A lysine on a loop of the target, a bacterial YdhG-like domain-containing protein, meets both variable domains of the starting antibody Fv. Elsewhere the site offers a patch of tyrosines and methionines and several charged helical residues. All structures and binding effects described here come from computational prediction, not from measurement.

Target sequence: MPSTVEEYLESLPEDRRGIVSELRRVILDNLPEGYEEGFQYGMIGYYIPLQRYPATYNKQALSYVALASQKNHLSLYLMGVYANPGGEVEFRDRWAATGKKLDMGKSCVRFRKLEDLPLDLIAETVAGVSVDDYIARYESSRSR

Starting design: VH: EVTLKESGPALVKPTQTLTLTCTFSGFSDDIDGMEVGWIRQPPGKALEWLANILVFGFPIYNPSLKNRLTISKDTSKNQVVLTMTNMDPVDTATYYCARLTDDGLDVWGQGTMVTVSS VL: DIQMTQSPSSLSASVGDRVTITCLASEDIDDELAWYQQKPGKAPKLLIYAADNLASGVPSRFSGSGSGTDYTLTISSLQPEDFATYYCQQDLESRLTFGGGTKVEIK

Predicted starting complex, target first:
């Protein structure tokens, strides 16, 4: 079982590894300062390290983005979309404006190839929430 | 085979805080990667959604009730916990937890009846 | 906030009848609609997801249709075991709203 991002990538079929590697590059190029990459929940994770914010519900680093190859599709989790009221509607509307079909479940975007994704929108979404803002939104969601 | 079970008090007095627990069994998946919703149904009335807890523990609440609700995951016990403050007789209902998937609630608990009275 | 208006609130029909139940959303919900069946004393059971997909184990006499704001559940030939209350539910923005329910009674 992989325990690092590099071991995970090596475990993937060639076509899946290529897709995941390219999307990983897009995420890393746009990830705000203070988030870290690692292997979390069996996925490539992008999170606020516990040293910065230890007060999570499960004592693990607070996840912001996650990326995984599944049996029949790939999954991209963009937790910043859910942080504010109306954020998911705005994301869906902007996706529709690109002319691409969106396959989105409750928590993730599903896709099979990079051409399925509006990479500019993905990049903007990844860049969109600073560490401080994400912590504030997480705390606001829990304290109600 | 995945199963969910609600547990909590059958009777609560007005103004008290209700705590309900949803316990999962029959799967090996990490509860942190699972999404759960809570729904209630007053006797003879329609279903009303209360809250969801998404992957990684991010909560979403029914706006009309969000000042009264808190939802969390307890990883060590494989549980999701719902707390509802300031209970009133109108909150008398059967409370369900259900697994939330892409397109709906595909596995439901049996429900637990909570009566709020003096 | 998205409201779901379900009609009729109740109906009576005979075994073998075609039954239709409608659900109107207050705004476009992009096929993010599910249908549930609930028998007395039981938890709801998922029938239809994403407007027109049958859930596992659901008989083919059940079907869903519609788009935008208008959605329909159809039972093509009503059976005695279909006596139940039916609910539609939207989940746009990860917020769930149920319709008021339709009680189906067998004559």
């Amino acid at each position: 079982m992989p325990s690092t991002v590099e071991e995970y990538l090596e475990s993937l079929p060639e076509d899946r590894r290529g897709i995941v590697s390219e999307l990983r590059r897009v995420i890393l190029d746009n990830l705000p300062e203070g988030y870290e990459e690692g292997f979390q929940y069996g996925m490539i994770g992008y999170y606020i390290p516990l040293q910065r914010y230890p007060a999570t519900y499960n004592k693990q680093a607070l996840s912001y983005v996650a990326l995984a190859s599944q049996k029949n599709h790939l999954s991209l989790y963009l937790m910043g979309v859910y942080a504010n009221p109306g954020g998911e509607v705005e994301f869906r509307d902007r996706w529709a404006a690109t002319g691409k079909k969106l396959d989105m479940g409750k928590s993730c975007v599903r896709f099979r190839k990079l051409e399925d994704l509006p990479l500019d929108l993905i990049a903007e979404t990844v860049a969109g929430v600073s560490v401080d803002d994400y912590i504030a939104r997480y705390e606001s969601s829990r304290s109600r | 085979e995945v199963t969910l079970k609600e547990s909590g008090p059958a009777l609560v007095k007005p103004t008290q805080t209700l705590t309900l627990t949803c316990t999962f069994s029959g799967f090996s998946d990490d509860i942190d990667g699972m999404e759960v919703g809570w729904i209630r149904q007053p006797p003879g009335k329609a279903l009303e959604w209360l809250a969801n807890i998404l992957v990684f523990g991010f909560p979403i609440y029914n706006p009309s009730l969000k000042n009264r609700l808190t939802i969390s995951k307890d990883t060590s016990k494989n549980q999701v916990v719902l707390t509802m403050t300031n209970m009133d007789p109108v909150d008398t209902a059967t409370y369900y937890c259900a697994r939330l998937t892409d397109d709906g609630l595909d596995v439901w608990g049996q429900g637990t009846m909570v009566t709020v009275s003096s | 906030d998205i409201q779901m208006t379900q009609s009729p609130s109740s109906l009576s029909a005979s075994v073998g009848d075609r039954v239709t139940i409608t659900c109107l959303a207050s705004e476009d919900i992009d096929d993010e609609l599910a249908w549930y069946q609930q028998k007395p004393g039981k938890a709801p059971k998922l029938l239809i997801y994403a407007a027109d997909n049958l859930a596992s184990g659901v008989p083919s006499r059940f079907s869903g249709s519609g788009s935008g704001t208008d959605y329909t559940l159809t039972i093509s030939s009503l059976q005695p075991e279909d006596f139940a209350t039916y609910y539609c539910q939207q989940d746009l923005e990860s917020r769930l709203t149920f319709g008021g329910g339709t009680k189906v009674e067998i004559k």

Numbering runs sequentially along each chain rather than following an antibody scheme. Binder residues carry the prefix VH or VL, and unprefixed residues, such as that lysine, K106, belong to the target. Each trial modifies the best design so far, called the template.

## Trial 1: VH D30Q and VH P59D

VH D30 in CDR-H1 grazes Y41, and VH P59 in CDR-H2 rests on S141. Predicted binding worsens with the two swaps. The variant yields no reliable pose, so contacts cannot explain the loss or assign it to either swap.

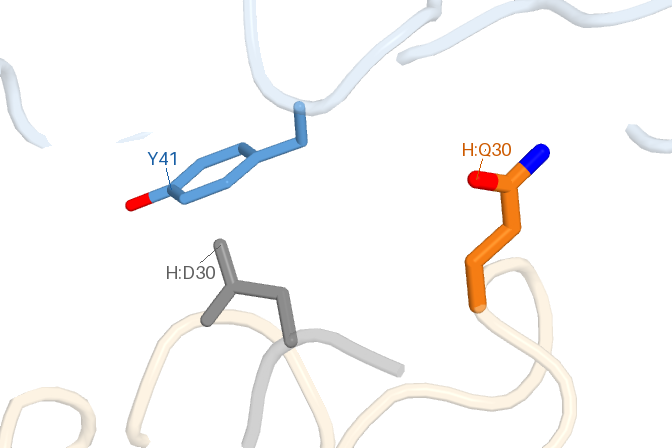
VH D30Q near Y41, overlaid on the template's pose, with the old side chain gray, the new one orange and the target blue. Dashes in these pictures mark polar contacts in a single prediction; only those that persist from model to model count as bonds in the text.

## Trial 2: VH F56M and VH F58V

In CDR-H2, VH F56 sits among Y41, M43, S63, A66, Y77 and M79, while VH F58 lies against M79, Y82 and Y134. The predicted affinity of the variant trails that of the template. Its pose is uncertain, though removing both rings plausibly leaves this largely hydrophobic patch poorly filled.

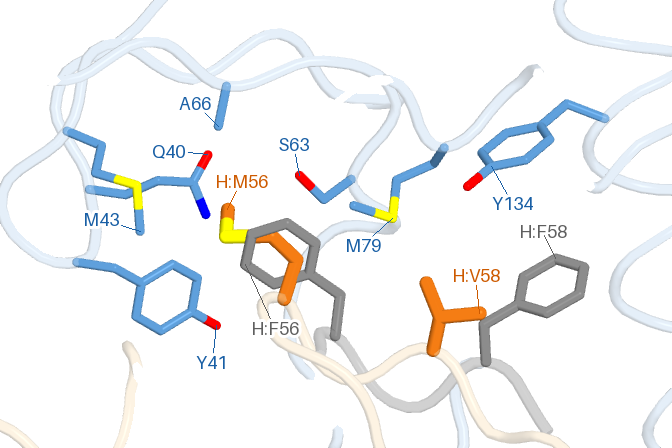
VH F56M and VH F58V, with Y41, M43, M79 and Y134.

## Trial 3: VL L92Y

VL L92 in CDR-L3 only brushes the helical residue R92. Once tyrosine is introduced, the Fv is predicted to become a much tighter binder, and the swap is kept. VL Y92 packs against R92 and forms a backbone hydrogen bond with it, and a flat ring probably suits the arginine better than leucine does. Relief of a like-charge approach between VH K66 and R144 may also help, although VL D91 loses its salt bridge to K106.

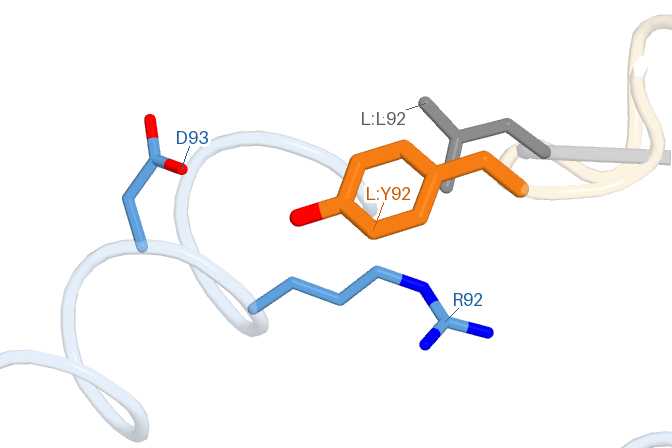
VL L92Y, with target R92 and D93.

## Trial 4: VH D102F

VH D102 in CDR-H3 touches G105, hydrogen-bonds to the K106 backbone and forms a salt bridge with R110. For this swap, the predicted outcome is a large loss of affinity. VH F102 contacts C108 and makes a backbone hydrogen bond to K106, but the pose shifts, costing VH Y61 its packing on S141 and VL S94 its backbone bond to E88. In this setting, the ring apparently fails to repay the lost salt bridge and the displacement.

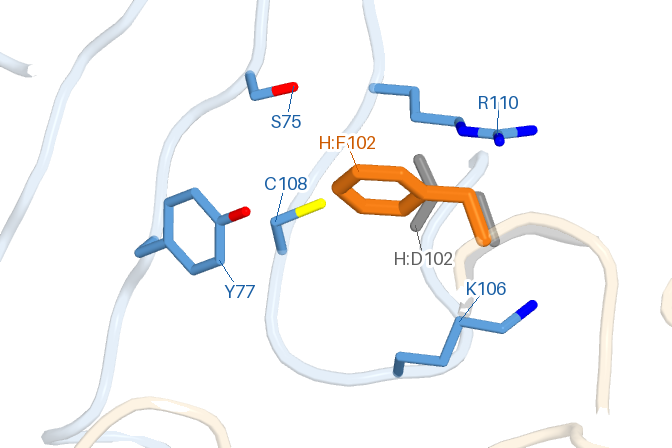
VH D102F, with K106, C108 and R110, the template overlaid on the new pose.

## Trial 5: VH G33M

VH G33 in CDR-H1 offers only a backbone hydrogen bond to K106. Modelled binding improves with methionine, and the variant becomes the template. VH M33 trades that bond for contact with the strand residues M43 and Y77, probably covering nonpolar surface that glycine cannot reach.

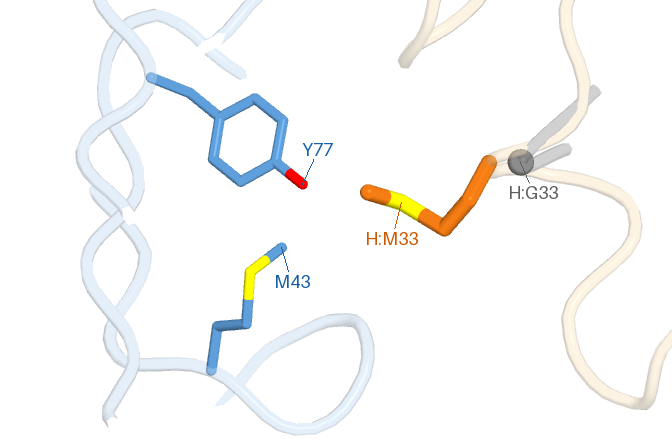
VH G33M, with M43 and Y77.

## Trial 6: VH G57N

VH G57 in CDR-H2 lies just within reach of Y57 and Y138. The computed affinity conferred by asparagine falls below that of the template. VH N57 meets N58, while VH D32 loses its hydrogen bond to Y57. A side chain here may disturb the neighbouring polar contacts or strain a turn suited to glycine.

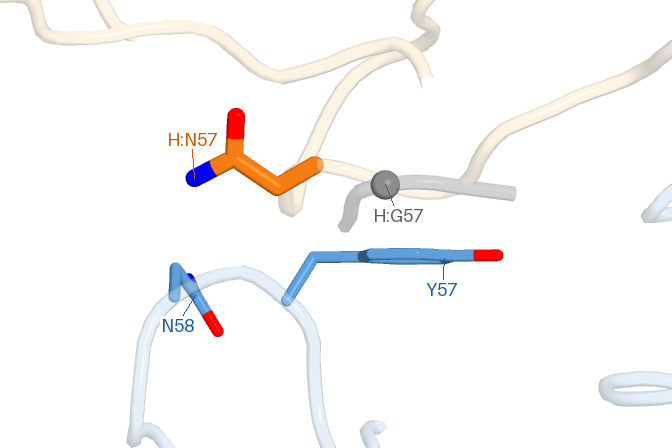
VH G57N, with target Y57 and N58.

## Trial 7: VH D102F and VL E93T

VH D102 still engages G105, K106 and R110, and VL E93 in CDR-L3 leans on V89. With both swaps in place, the Fv is expected to bind more tightly, and both are carried forward. VH F102 now lies across M104, G105, C108 and R110, whereas VL T93 merely skims E88, V89 and R92. The ring seems better seated than in trial 4, which could reflect VL T93, the inherited VH M33, or both.

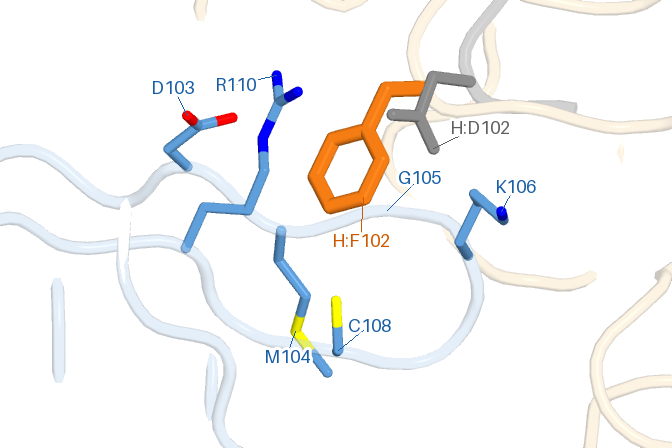
VH D102F, with M104, G105, C108 and R110.

## Trial 8: VH F56L

VH F56 contacts Y41, M43, S63, Y77 and M79 in the template. For leucine, the prediction is a steep drop in affinity. VH L56 retains only Y41, VH V55 parts from M79, and the hydrogen bond from VH E35 to S107 disappears. Hydrophobicity alone appears insufficient, and the pocket probably needs the ring's size and shape.

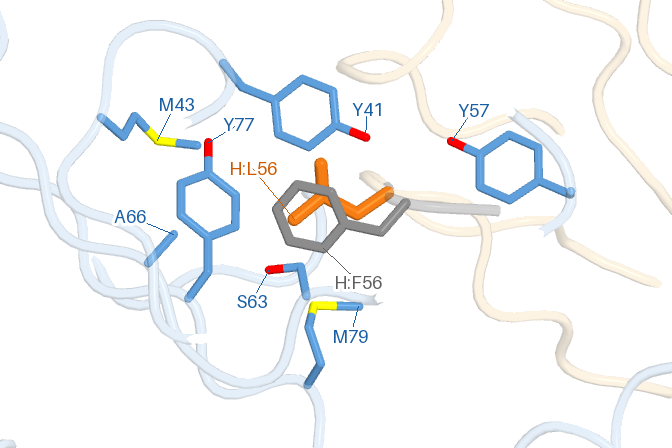
VH F56L, with Y41, M43, S63, Y77 and M79.

## Trial 9: VH D32L and VH Y61W

VH D32 in CDR-H1 packs against Y41 and N58 and hydrogen-bonds to Y57 and N58. VH Y61 in CDR-H2 bonds to the S141 backbone and touches R144. Predicted binding worsens sharply with this pair. VH L32 keeps only Y41, VH W61 rests on S140, S141 and R142 without the hydrogen bond, and VH M33 leaves Y41. The lost polar bonds probably outweigh new VL contacts with V89, R92 and D93, but the two swaps cannot be judged separately.

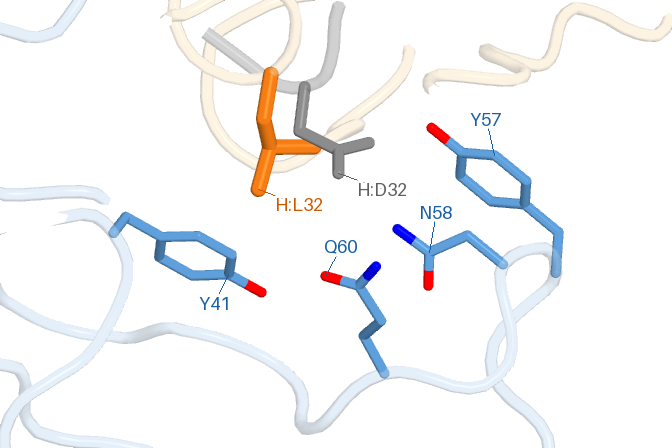
VH D32L, with Y41, Y57, N58 and Q60.

## Trial 10: VH G57N and VL Y92L

VH G57 sits at the fringe of Y57 and Y138, and VL Y92 holds R92 through packing and a backbone hydrogen bond. The modelled affinity of the variant lags far behind that of the template. VL L92 keeps the packing without the bond, and VH N57 makes only glancing contacts. VH D32 loses its bonds to Y57 and N58, and new links from VL D91 and VL T93 to K106 do not appear to compensate. Trials 3 and 6 suggest that both swaps contribute.

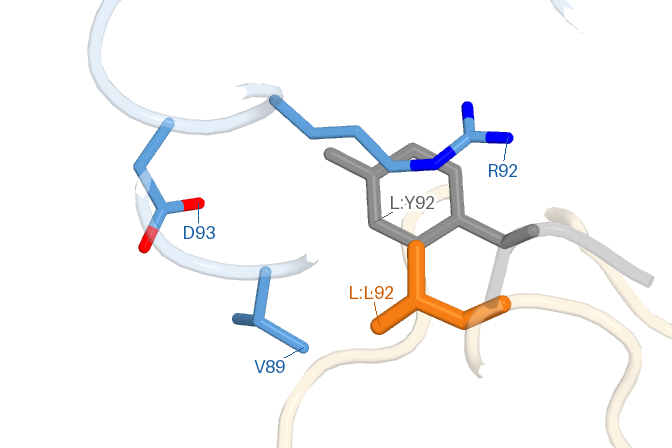
VL Y92L, with target V89, R92 and D93.

## Trial 11: VH G57N and VL T93S

Both original residues make marginal contacts, VH G57 with Y57 and Y138, and VL T93 with E88, V89 and R92. Once they are replaced, the Fv becomes a weaker binder in the prediction. VH N57 presses on Y57, and VL S93 gains a backbone hydrogen bond to K106, but VH D32 again loses its bonds to Y57 and N58. This recurring disturbance points to the asparagine as the likelier cause.

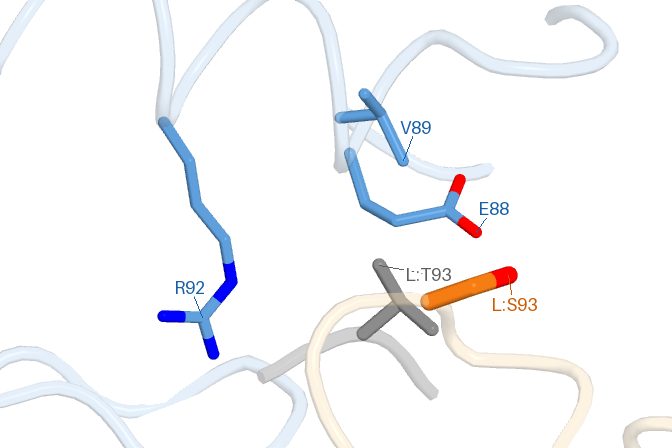
VL T93S, with E88, V89 and R92.

## Trial 12: VH F102D

VH F102, which covers M104, G105, C108 and R110, returns to aspartate. The computed outcome is a loss of affinity. VH D102 recovers the R110 salt bridge and the bond to the K106 backbone but gives up M104 and C108. This single swap isolates the ring's contribution and suggests that, in this template, broad packing is worth more than the charge pair.

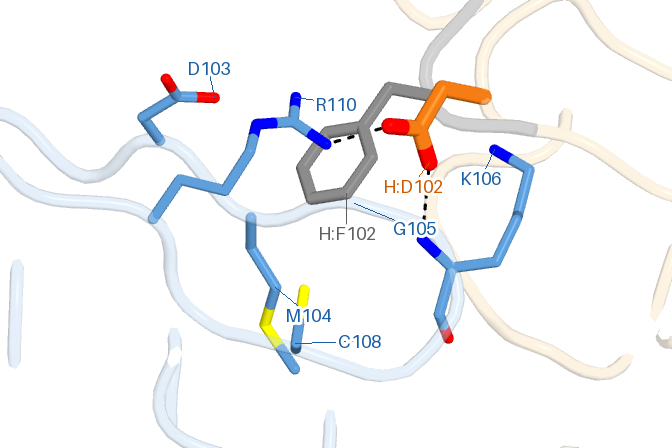
VH F102D, with M104, G105, K106, C108 and R110.

## Trial 13: VL T93I

VL T93 is in light contact with E88, V89 and R92. Predicted binding holds about level with isoleucine, and the template keeps threonine. VL I93 settles against E88 to no evident benefit, suggesting that neither the hydroxyl nor the extra bulk matters much here.

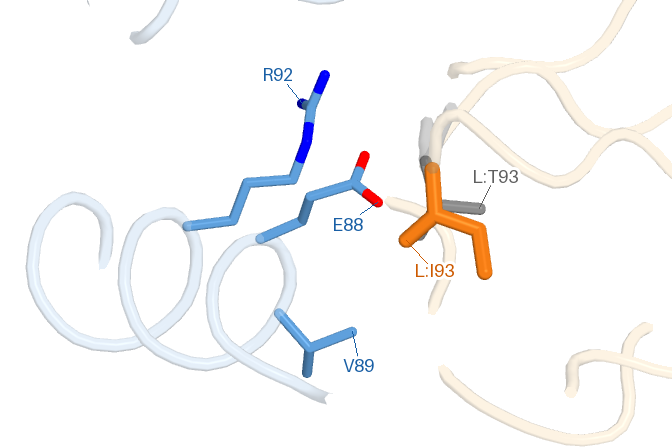
VL T93I, with E88, V89 and R92.

## Trial 14: VH F56L and VH F58M

VH F56 occupies its pocket of Y41, M43, S63, Y77 and M79, and VH F58 touches M79 and Y82. The expected affinity with these swaps is far below that of the template. VH L56 again reaches only Y41, VH M58 contacts Y134 instead of M79 and Y82, and VH V55 loses M79. Given trial 8, the underfilled pocket could account for the result, leaving the effect of VH M58 unresolved.

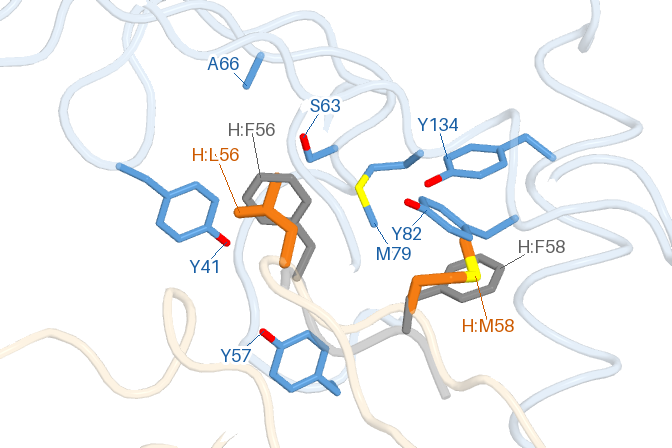
VH F56L and VH F58M, with Y41, M79, Y82 and Y134.

## Trial 15: VH V55A and VH F58L

In CDR-H2, VH V55 rests on Y77 and M79, and VH F58 on M79 and Y82. Once the smaller side chains are introduced, the Fv is predicted to bind more tightly, and both swaps are kept. VH A55 retains Y77, while VH L58 holds M79 and Y82 and adds R137 and Y138. VH P59 gains a backbone hydrogen bond to R137, VH Y61 packs against S141, and VL D91 regains its salt bridge to K106. Reduced bulk may let the loop settle against the helix bearing R137, though neither swap can be credited alone.

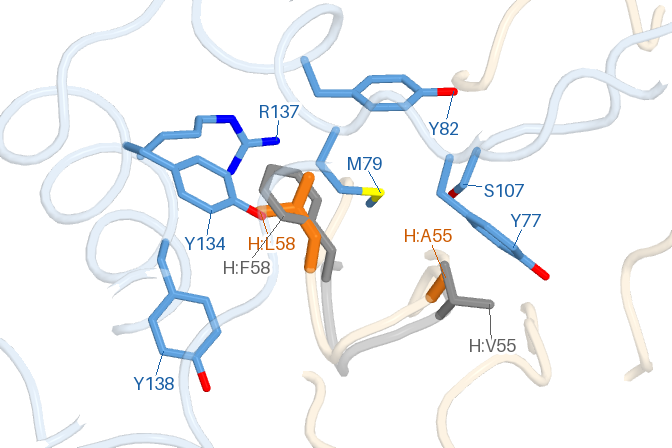
VH V55A and VH F58L, with Y77, M79, Y82, R137 and Y138.

## The resulting design and the target's preferences

The best design is that of trial 15, predicted to bind far better than the starting Fv and with a confidently modelled interface. It carries VH G33M, VH V55A, VH F58L, VH D102F, VL L92Y and VL E93T.

Final design: VH: EVTLKESGPALVKPTQTLTLTCTFSGFSDDIDMMEVGWIRQPPGKALEWLANILAFGLPIYNPSLKNRLTISKDTSKNQVVLTMTNMDPVDTATYYCARLTFDGLDVWGQGTMVTVSS VL: DIQMTQSPSSLSASVGDRVTITCLASEDIDDELAWYQQKPGKAPKLLIYAADNLASGVPSRFSGSGSGTDYTLTISSLQPEDFATYYCQQDYTSRLTFGGGTKVEIK

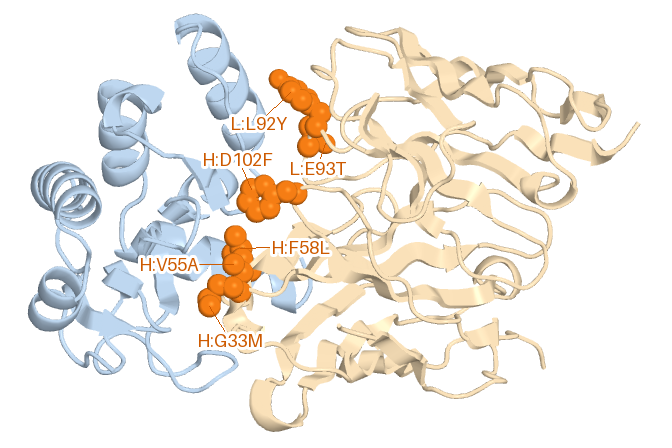
The final complex, with the target pale blue, the binder pale orange and the side chains that differ from the start as orange spheres.

The predictions favor a hydrophobic core built on phenylalanine at VH 56, supported by methionine at VH 33 over M43 and Y77 and by the smaller pairing of VH A55 and VH L58. They also favor tyrosine at VL 92 against R92 and D93. Phenylalanine suits VH 102 when the surrounding design lets it lie across M104, G105, C108 and R110. Polar contacts complete the modelled interface: VH D32 with Y57 and N58, VH E35 with S107, VH Y61 with S141, VL D91 with K106 and VL S94 with E88. VL 93 accepts threonine or isoleucine about equally.

The predictions argue against removing the ring at VH 56, replacing VH G57 with asparagine, or exchanging VH D32 and VH Y61 together for more hydrophobic residues. They also caution against judging VH 102 in a single background, since the same ring is unfavorable in one template and favorable in another.